# Designing a minibinder for a MerR family regulator

The target is a MerR family transcriptional regulator from Lactobacillaceae.

Target sequence: MNINEVSKKLDISKDTLRYWEKIGLLSPVKRNASGYRDYSERDANWVYYIKALRNAGMSIERLLEFVHLYLKDIDDLDRRKQLLIEQRKELQDEIAKRQETVDYLTFKIDHFEEHVMNQKDENKGE

Starting minibinder: GPSPEELALFRFRAEALLEILIDKYGRNATPEQVRDLFIEVQGELPSENPVLFEILEELAREAQ

All structures were computer models, and the effects on binding were predicted from their interfaces rather than measured.

## The first helix and its surroundings

Trial 1 combined the binder mutations R13K, A16W, K24Y and G43D, which were predicted to destabilize the complex severely. In the starting binder, R13 and K24 formed salt bridges with target E61 and D15, A16 lay against target Y19 and K22, and the G43 backbone hydrogen-bonded to target R54. The variant could not be placed reliably. Tryptophan may have crowded alanine's space, and tyrosine could not supply lysine's charge. The starting sequence remained the working design.

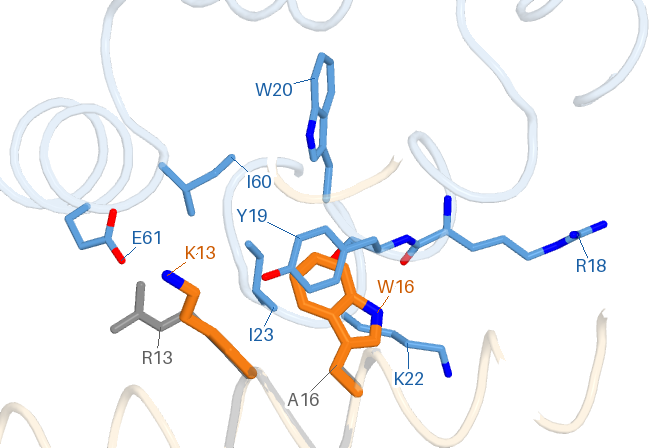
R13K and A16W overlaid on the earlier pose, with old side chains gray, new ones orange and target residues, including Y19, K22, I23 and E61, blue. The close-ups each come from a single predicted structure, whose polar contacts are dashed; only those that persist from model to model count as bonds in the text.

Trial 2, F10Y with I20L, gave a much poorer predicted binder and was discarded. Binder position 10 only grazed target E61 with either ring. Leucine, which branches farther from the backbone than isoleucine, kept the contacts with target R18, Y19 and K22 but lost D15. So small a difference did not readily explain the penalty.

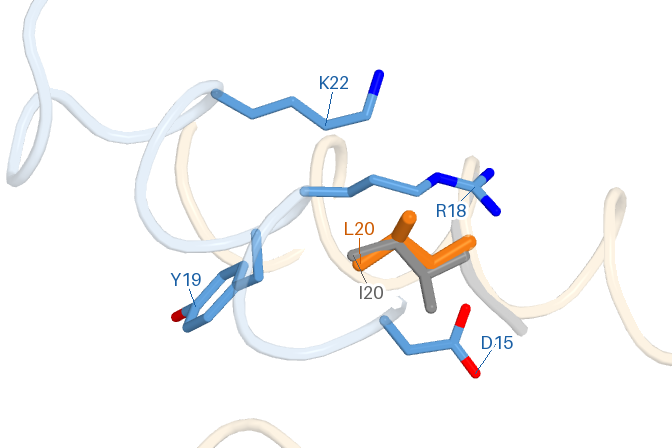
I20L beside target D15, R18, Y19 and K22.

In trial 3, F12I and N49R were computed to be unfavorable and were dropped. In the binder's loop, arginine turned a hydrogen bond with target E61 into a salt bridge. However, isoleucine lost the phenyl ring's contact with target I23, and binder Q42 left target I60. The lost packing may have outweighed the new charge pair.

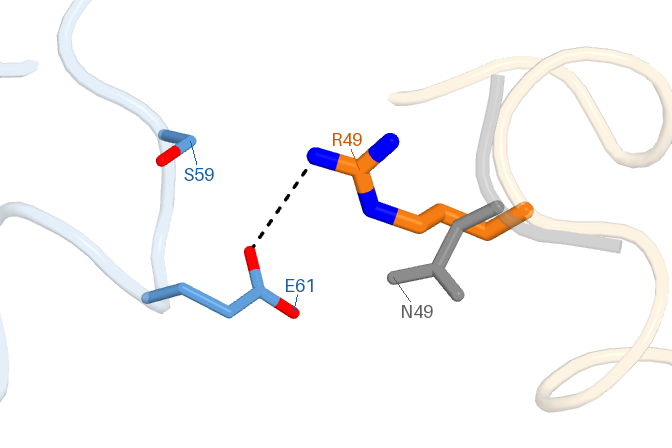
N49R near target S59 and E61.

## Around target Y19 and K22

Trial 4 paired I20M with V41A and was predicted to destabilize the complex greatly. Binder I20 and V41, on the first and second helices, had both packed against target D15 and Y19. No dependable pose emerged, and the pair was set aside. A flexible methionine and a smaller alanine may have filled this shared patch less well.

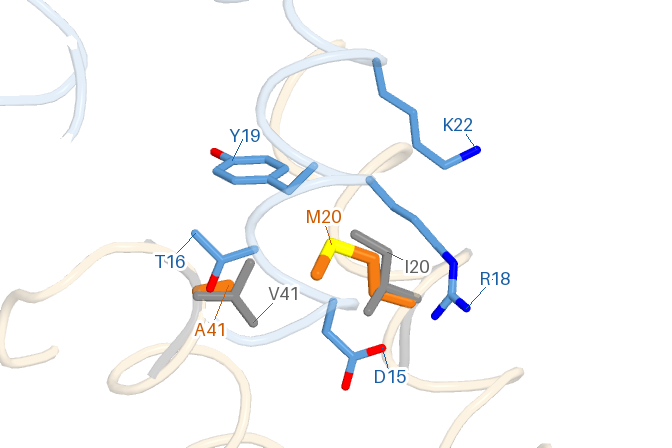
I20M and V41A superimposed on the earlier pose, near target D15, R18, Y19 and K22.

A16E and L52D, in trial 5, made a far poorer predicted binder and were not kept. The model left the binding position uncertain. Glutamate might have paired with target K22, but it also brought bulk and charge to alanine's place against target Y19. Binder L52, in the third helix, had no consistent target contact, so aspartate there may have disturbed the binder's own fold.

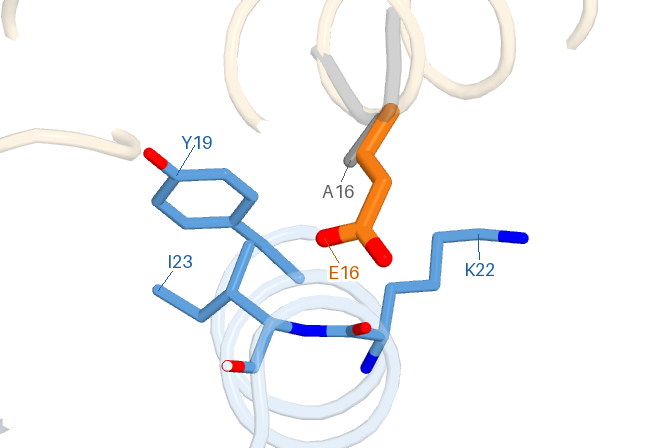
A16E overlaid on the earlier pose, beside target Y19, K22 and I23.

Trial 6 introduced F12L, R13L, I20P and E44Q, a set computed to be highly unfavorable. It yielded no reliable complex and was rejected. Binder F12 and R13 had both touched target I23, and leucine could not reproduce the R13 salt bridge to target E61. Proline, lacking a backbone amide hydrogen, probably disrupted the first helix. Any benefit from removing binder E44's charge near target E61 was hidden.

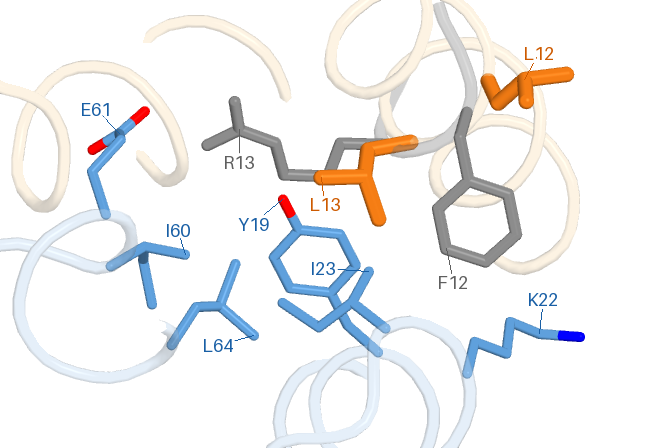
R13L and F12L superimposed on the earlier pose, near target Y19, I23, I60 and E61.

In trial 7, F12M with E44K was predicted to destabilize the complex substantially, so the working design stood. Methionine still packed against target I23, while the new lysine found no lasting partner. Binder R13 shifted from target I23 to I60 and hydrogen-bonded to target Y19. Binder L37 reached target D15, and binder Q42 lost target I60. These mixed changes offered no clear explanation.

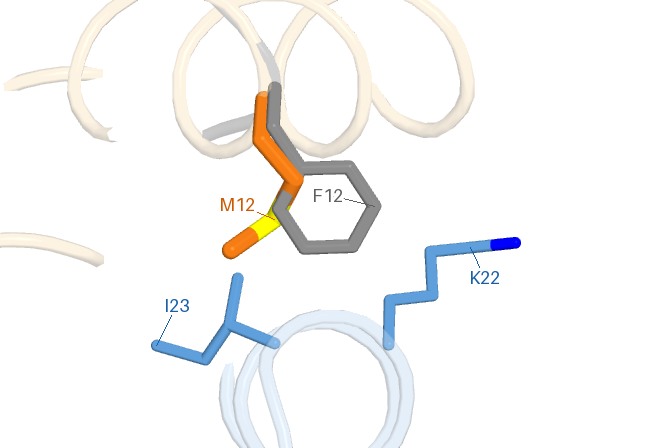
F12M beside target K22 and I23.

Trial 8, comprising L17S, E19P, I20R and E44D, was a much poorer predicted binder and was abandoned. Binder L17 had packed on target Y19, and binder E19 had formed a salt bridge with target K22. Without a trustworthy pose, the causes could only be inferred. Serine offered less nonpolar surface, proline removed a charge and strained the helix, and arginine faced the positive target residues R18 and K22. Aspartate at 44 simply retained a negative charge.

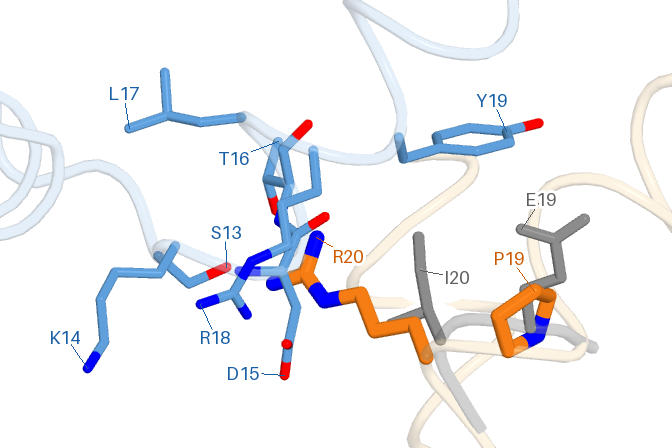
I20R and E19P overlaid on the earlier pose, near target D15, R18 and Y19.

For trial 9, F10N, F12Y, A16D and E19K were computed to be strongly unfavorable, and none was retained. No convincing pose was found. The first three added polarity to a binder face that had grazed target E61 and packed on target I23, Y19 and K22. E19K also replaced an attraction to target K22 with a likely repulsion.

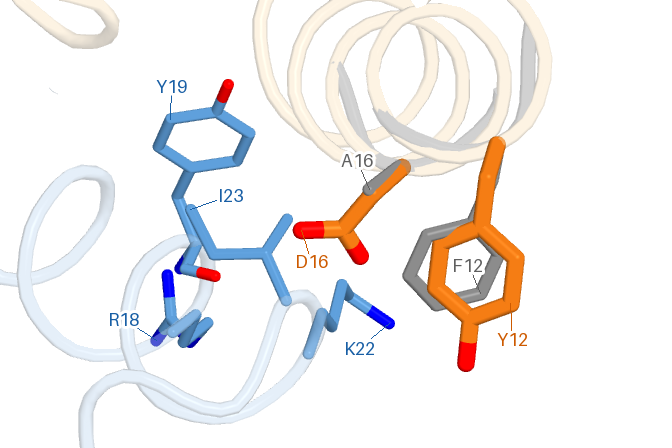
F12Y and A16D superimposed on the earlier pose, near target R18, Y19, K22 and I23.

## The face spanning target D15 and E61

Trial 10 brought together R13G, K24E, E40K and E44Q, giving a poorer predicted binder that was not adopted. Binder K40 gained a salt bridge to target D15 and packed on target S13, where glutamate had made a hydrogen bond. Meanwhile, binder E24 faced D15 with a like charge, and glycine gave up the salt bridge to target E61. Binder Q44 merely brushed target R54, and binder Q42 lost target I60. One new salt bridge apparently could not offset these losses.

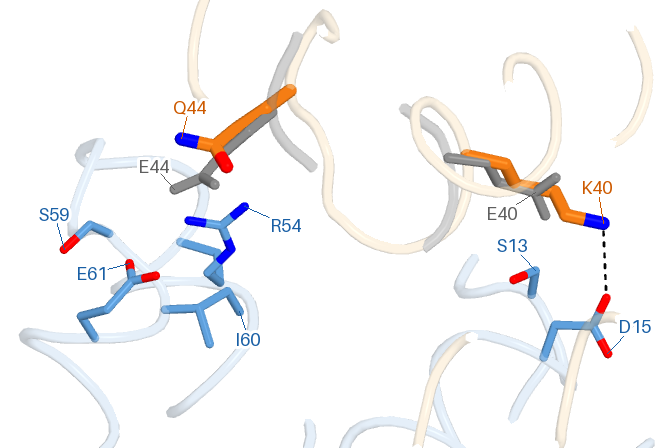
E40K and E44Q with target S13, D15, R54 and E61.

I20F and E44L, tested in trial 11, were predicted to destabilize the complex sharply and were discarded. The variant had no well-defined pose. A rigid ring may have fitted poorly among target D15, R18, Y19 and K22, although the leucine, replacing an acid near target E61, could also have contributed.

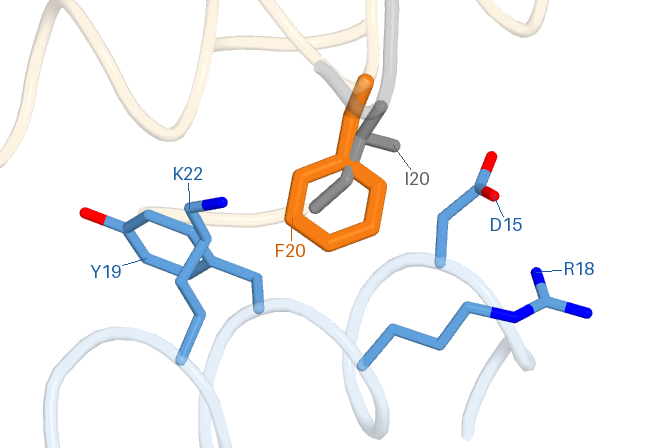
I20F among target D15, R18, Y19 and K22.

Trial 12, A16K with N49M, was computed to be very unfavorable and left the working design unchanged. Its placement was unresolved. Methionine was a poor substitute for asparagine's hydrogen bond to target E61. At binder position 16, bulky, acidic and now basic replacements had all accompanied large losses, suggesting limited room against target Y19 and K22, though none was tested alone.

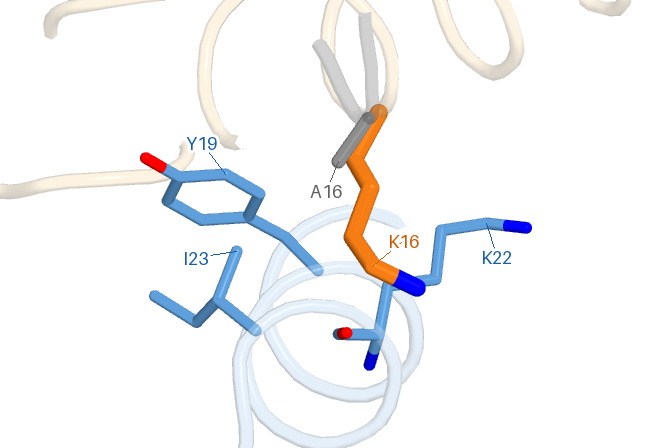
A16K overlaid on the earlier pose, beside target Y19, K22 and I23.

## The second helix and neighboring sites

In trial 13, K24R and Q42N were predicted to stabilize the complex, and this variant became the working design. Arginine preserved the salt bridge to target D15. The shorter asparagine kept the hydrogen bond to target Y19 and the backbone bond to target R54, but no longer touched target I60.

Binder R13 now packed on target I60 and hydrogen-bonded to target Y19, retaining its salt bridge with target E61 while losing its packing there. Binder L9 reached target L64, and binder E40 no longer sat close to target D15. Better fit and less repulsion may have helped, but R13 had shifted similarly in trial 7, and neither mutation could be credited alone.

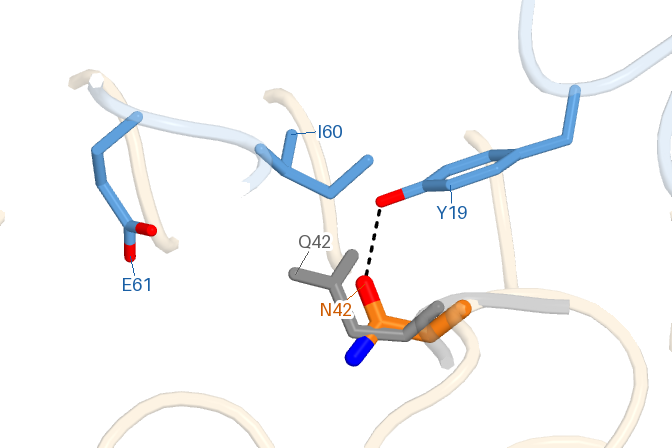
Q42N near target Y19, I60 and E61.

Trial 14 added R13K and V41W, producing a far poorer predicted binder that was not kept. No credible pose remained. Lysine preserved the charge but may have been unable to engage target Y19, I60 and E61 together, as arginine's broad guanidinium group and long chain had. Tryptophan probably crowded valine's site against target D15 and Y19.

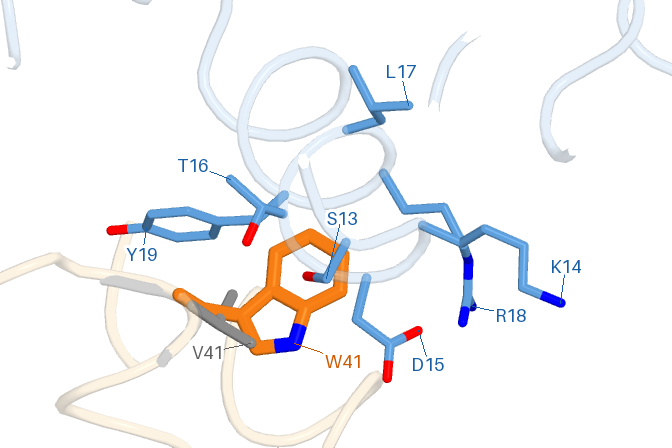
V41W superimposed on the earlier pose, near target D15, T16 and Y19.

F10H and D23E were computed to be unfavorable in trial 15 and were dropped. Histidine, like phenylalanine, only skimmed target E61. The longer acid at binder position 23 just reached target R18, without a salt bridge. Binder E40 lost its hydrogen bond to target S13, which may have accounted for part of the decline.

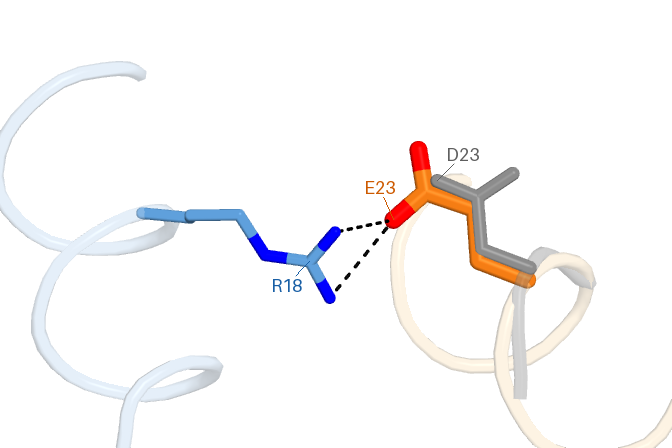
D23E near target R18.

Trial 16 combined V41T and N42L, which were predicted to destabilize the complex heavily and were rejected. The binder could not be positioned with confidence. Threonine put a hydroxyl into valine's packing site on target D15 and Y19, while leucine removed the amide that hydrogen-bonded to Y19. Polar and nonpolar groups had traded places, and either change could have been responsible.

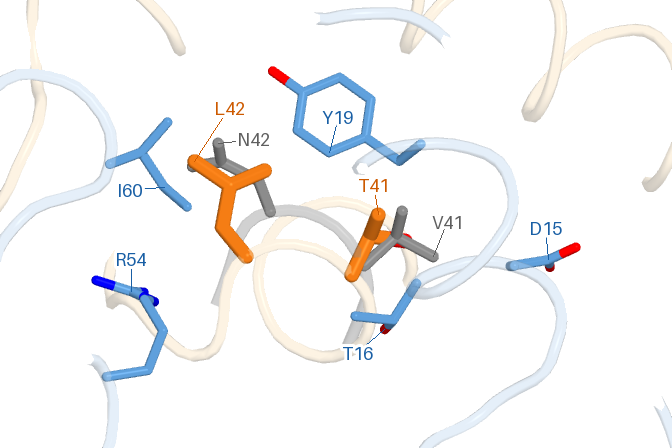
V41T and N42L with target D15, Y19 and R54.

Trial 17, with F10Y, I20L, L37F and N49H, was a better predicted binder and became the working design. Binder Y10 now packed against target E61, and H49 maintained the hydrogen bond to it. Binder L20 traded target D15 for R18 while keeping Y19 and K22. Binder F37 packed on target D15, where leucine had made no consistent contact.

F10Y and I20L had been computed to be strongly unfavorable in trial 2, so their effect may have depended on the surrounding residues. Perhaps F37 covered the surface that L20 vacated, although no variant isolated this.

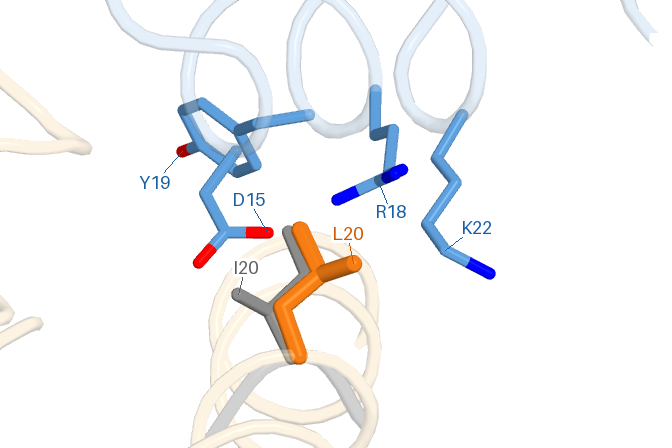
I20L with target D15, R18, Y19 and K22.

## The assembled interface

The best design overall carried F10Y, I20L, K24R, L37F, Q42N and N49H. It was a far better predicted binder than the starting sequence, with a confidently modelled interface.

Final sequence: GPSPEELALYRFRAEALLELLIDRYGRNATPEQVRDFFIEVNGELPSEHPVLFEILEELAREAQ

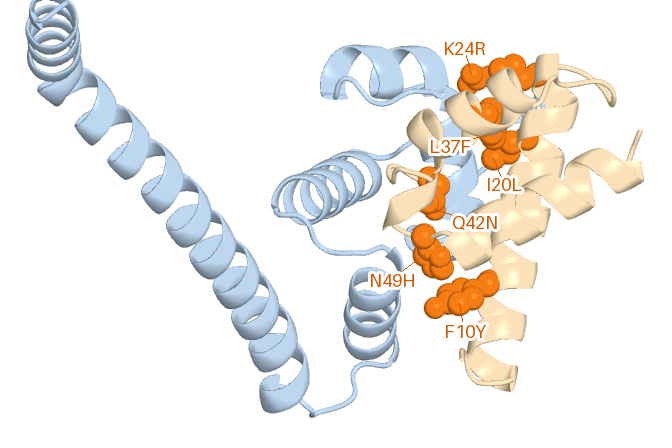
The whole final complex, with the target pale blue, the binder pale orange and side chains that differ from the start as orange spheres.

Because mutations always came in groups, the preferences at single positions remained inferences. The predictions favored close packing around target Y19, with a small alanine at binder position 16 and aliphatic side chains at 17, 20 and 41. Leucine at 20 was favored only in a design that also carried F37 against target D15. Binder F12 and L9 covered target I23 and L64.

For the polar contacts, the predictions favored arginines at binder positions 13 and 24 opposite target E61 and D15, and glutamate at 19 opposite target K22. Binder Y10 and H49 added packing and a hydrogen bond at target E61. A short amide at binder 42 bonded to target Y19, binder E40 bonded to target S13, and the backbone at 42 and 43 engaged target R54.

The predictions argued against bulk or charge at binder 16, proline in the first helix, reversed charges at 19 or 24, and replacing R13 or V41. Binder E44 still lay near the like-charged target E61, but no variant that changed it was computed to be favorable.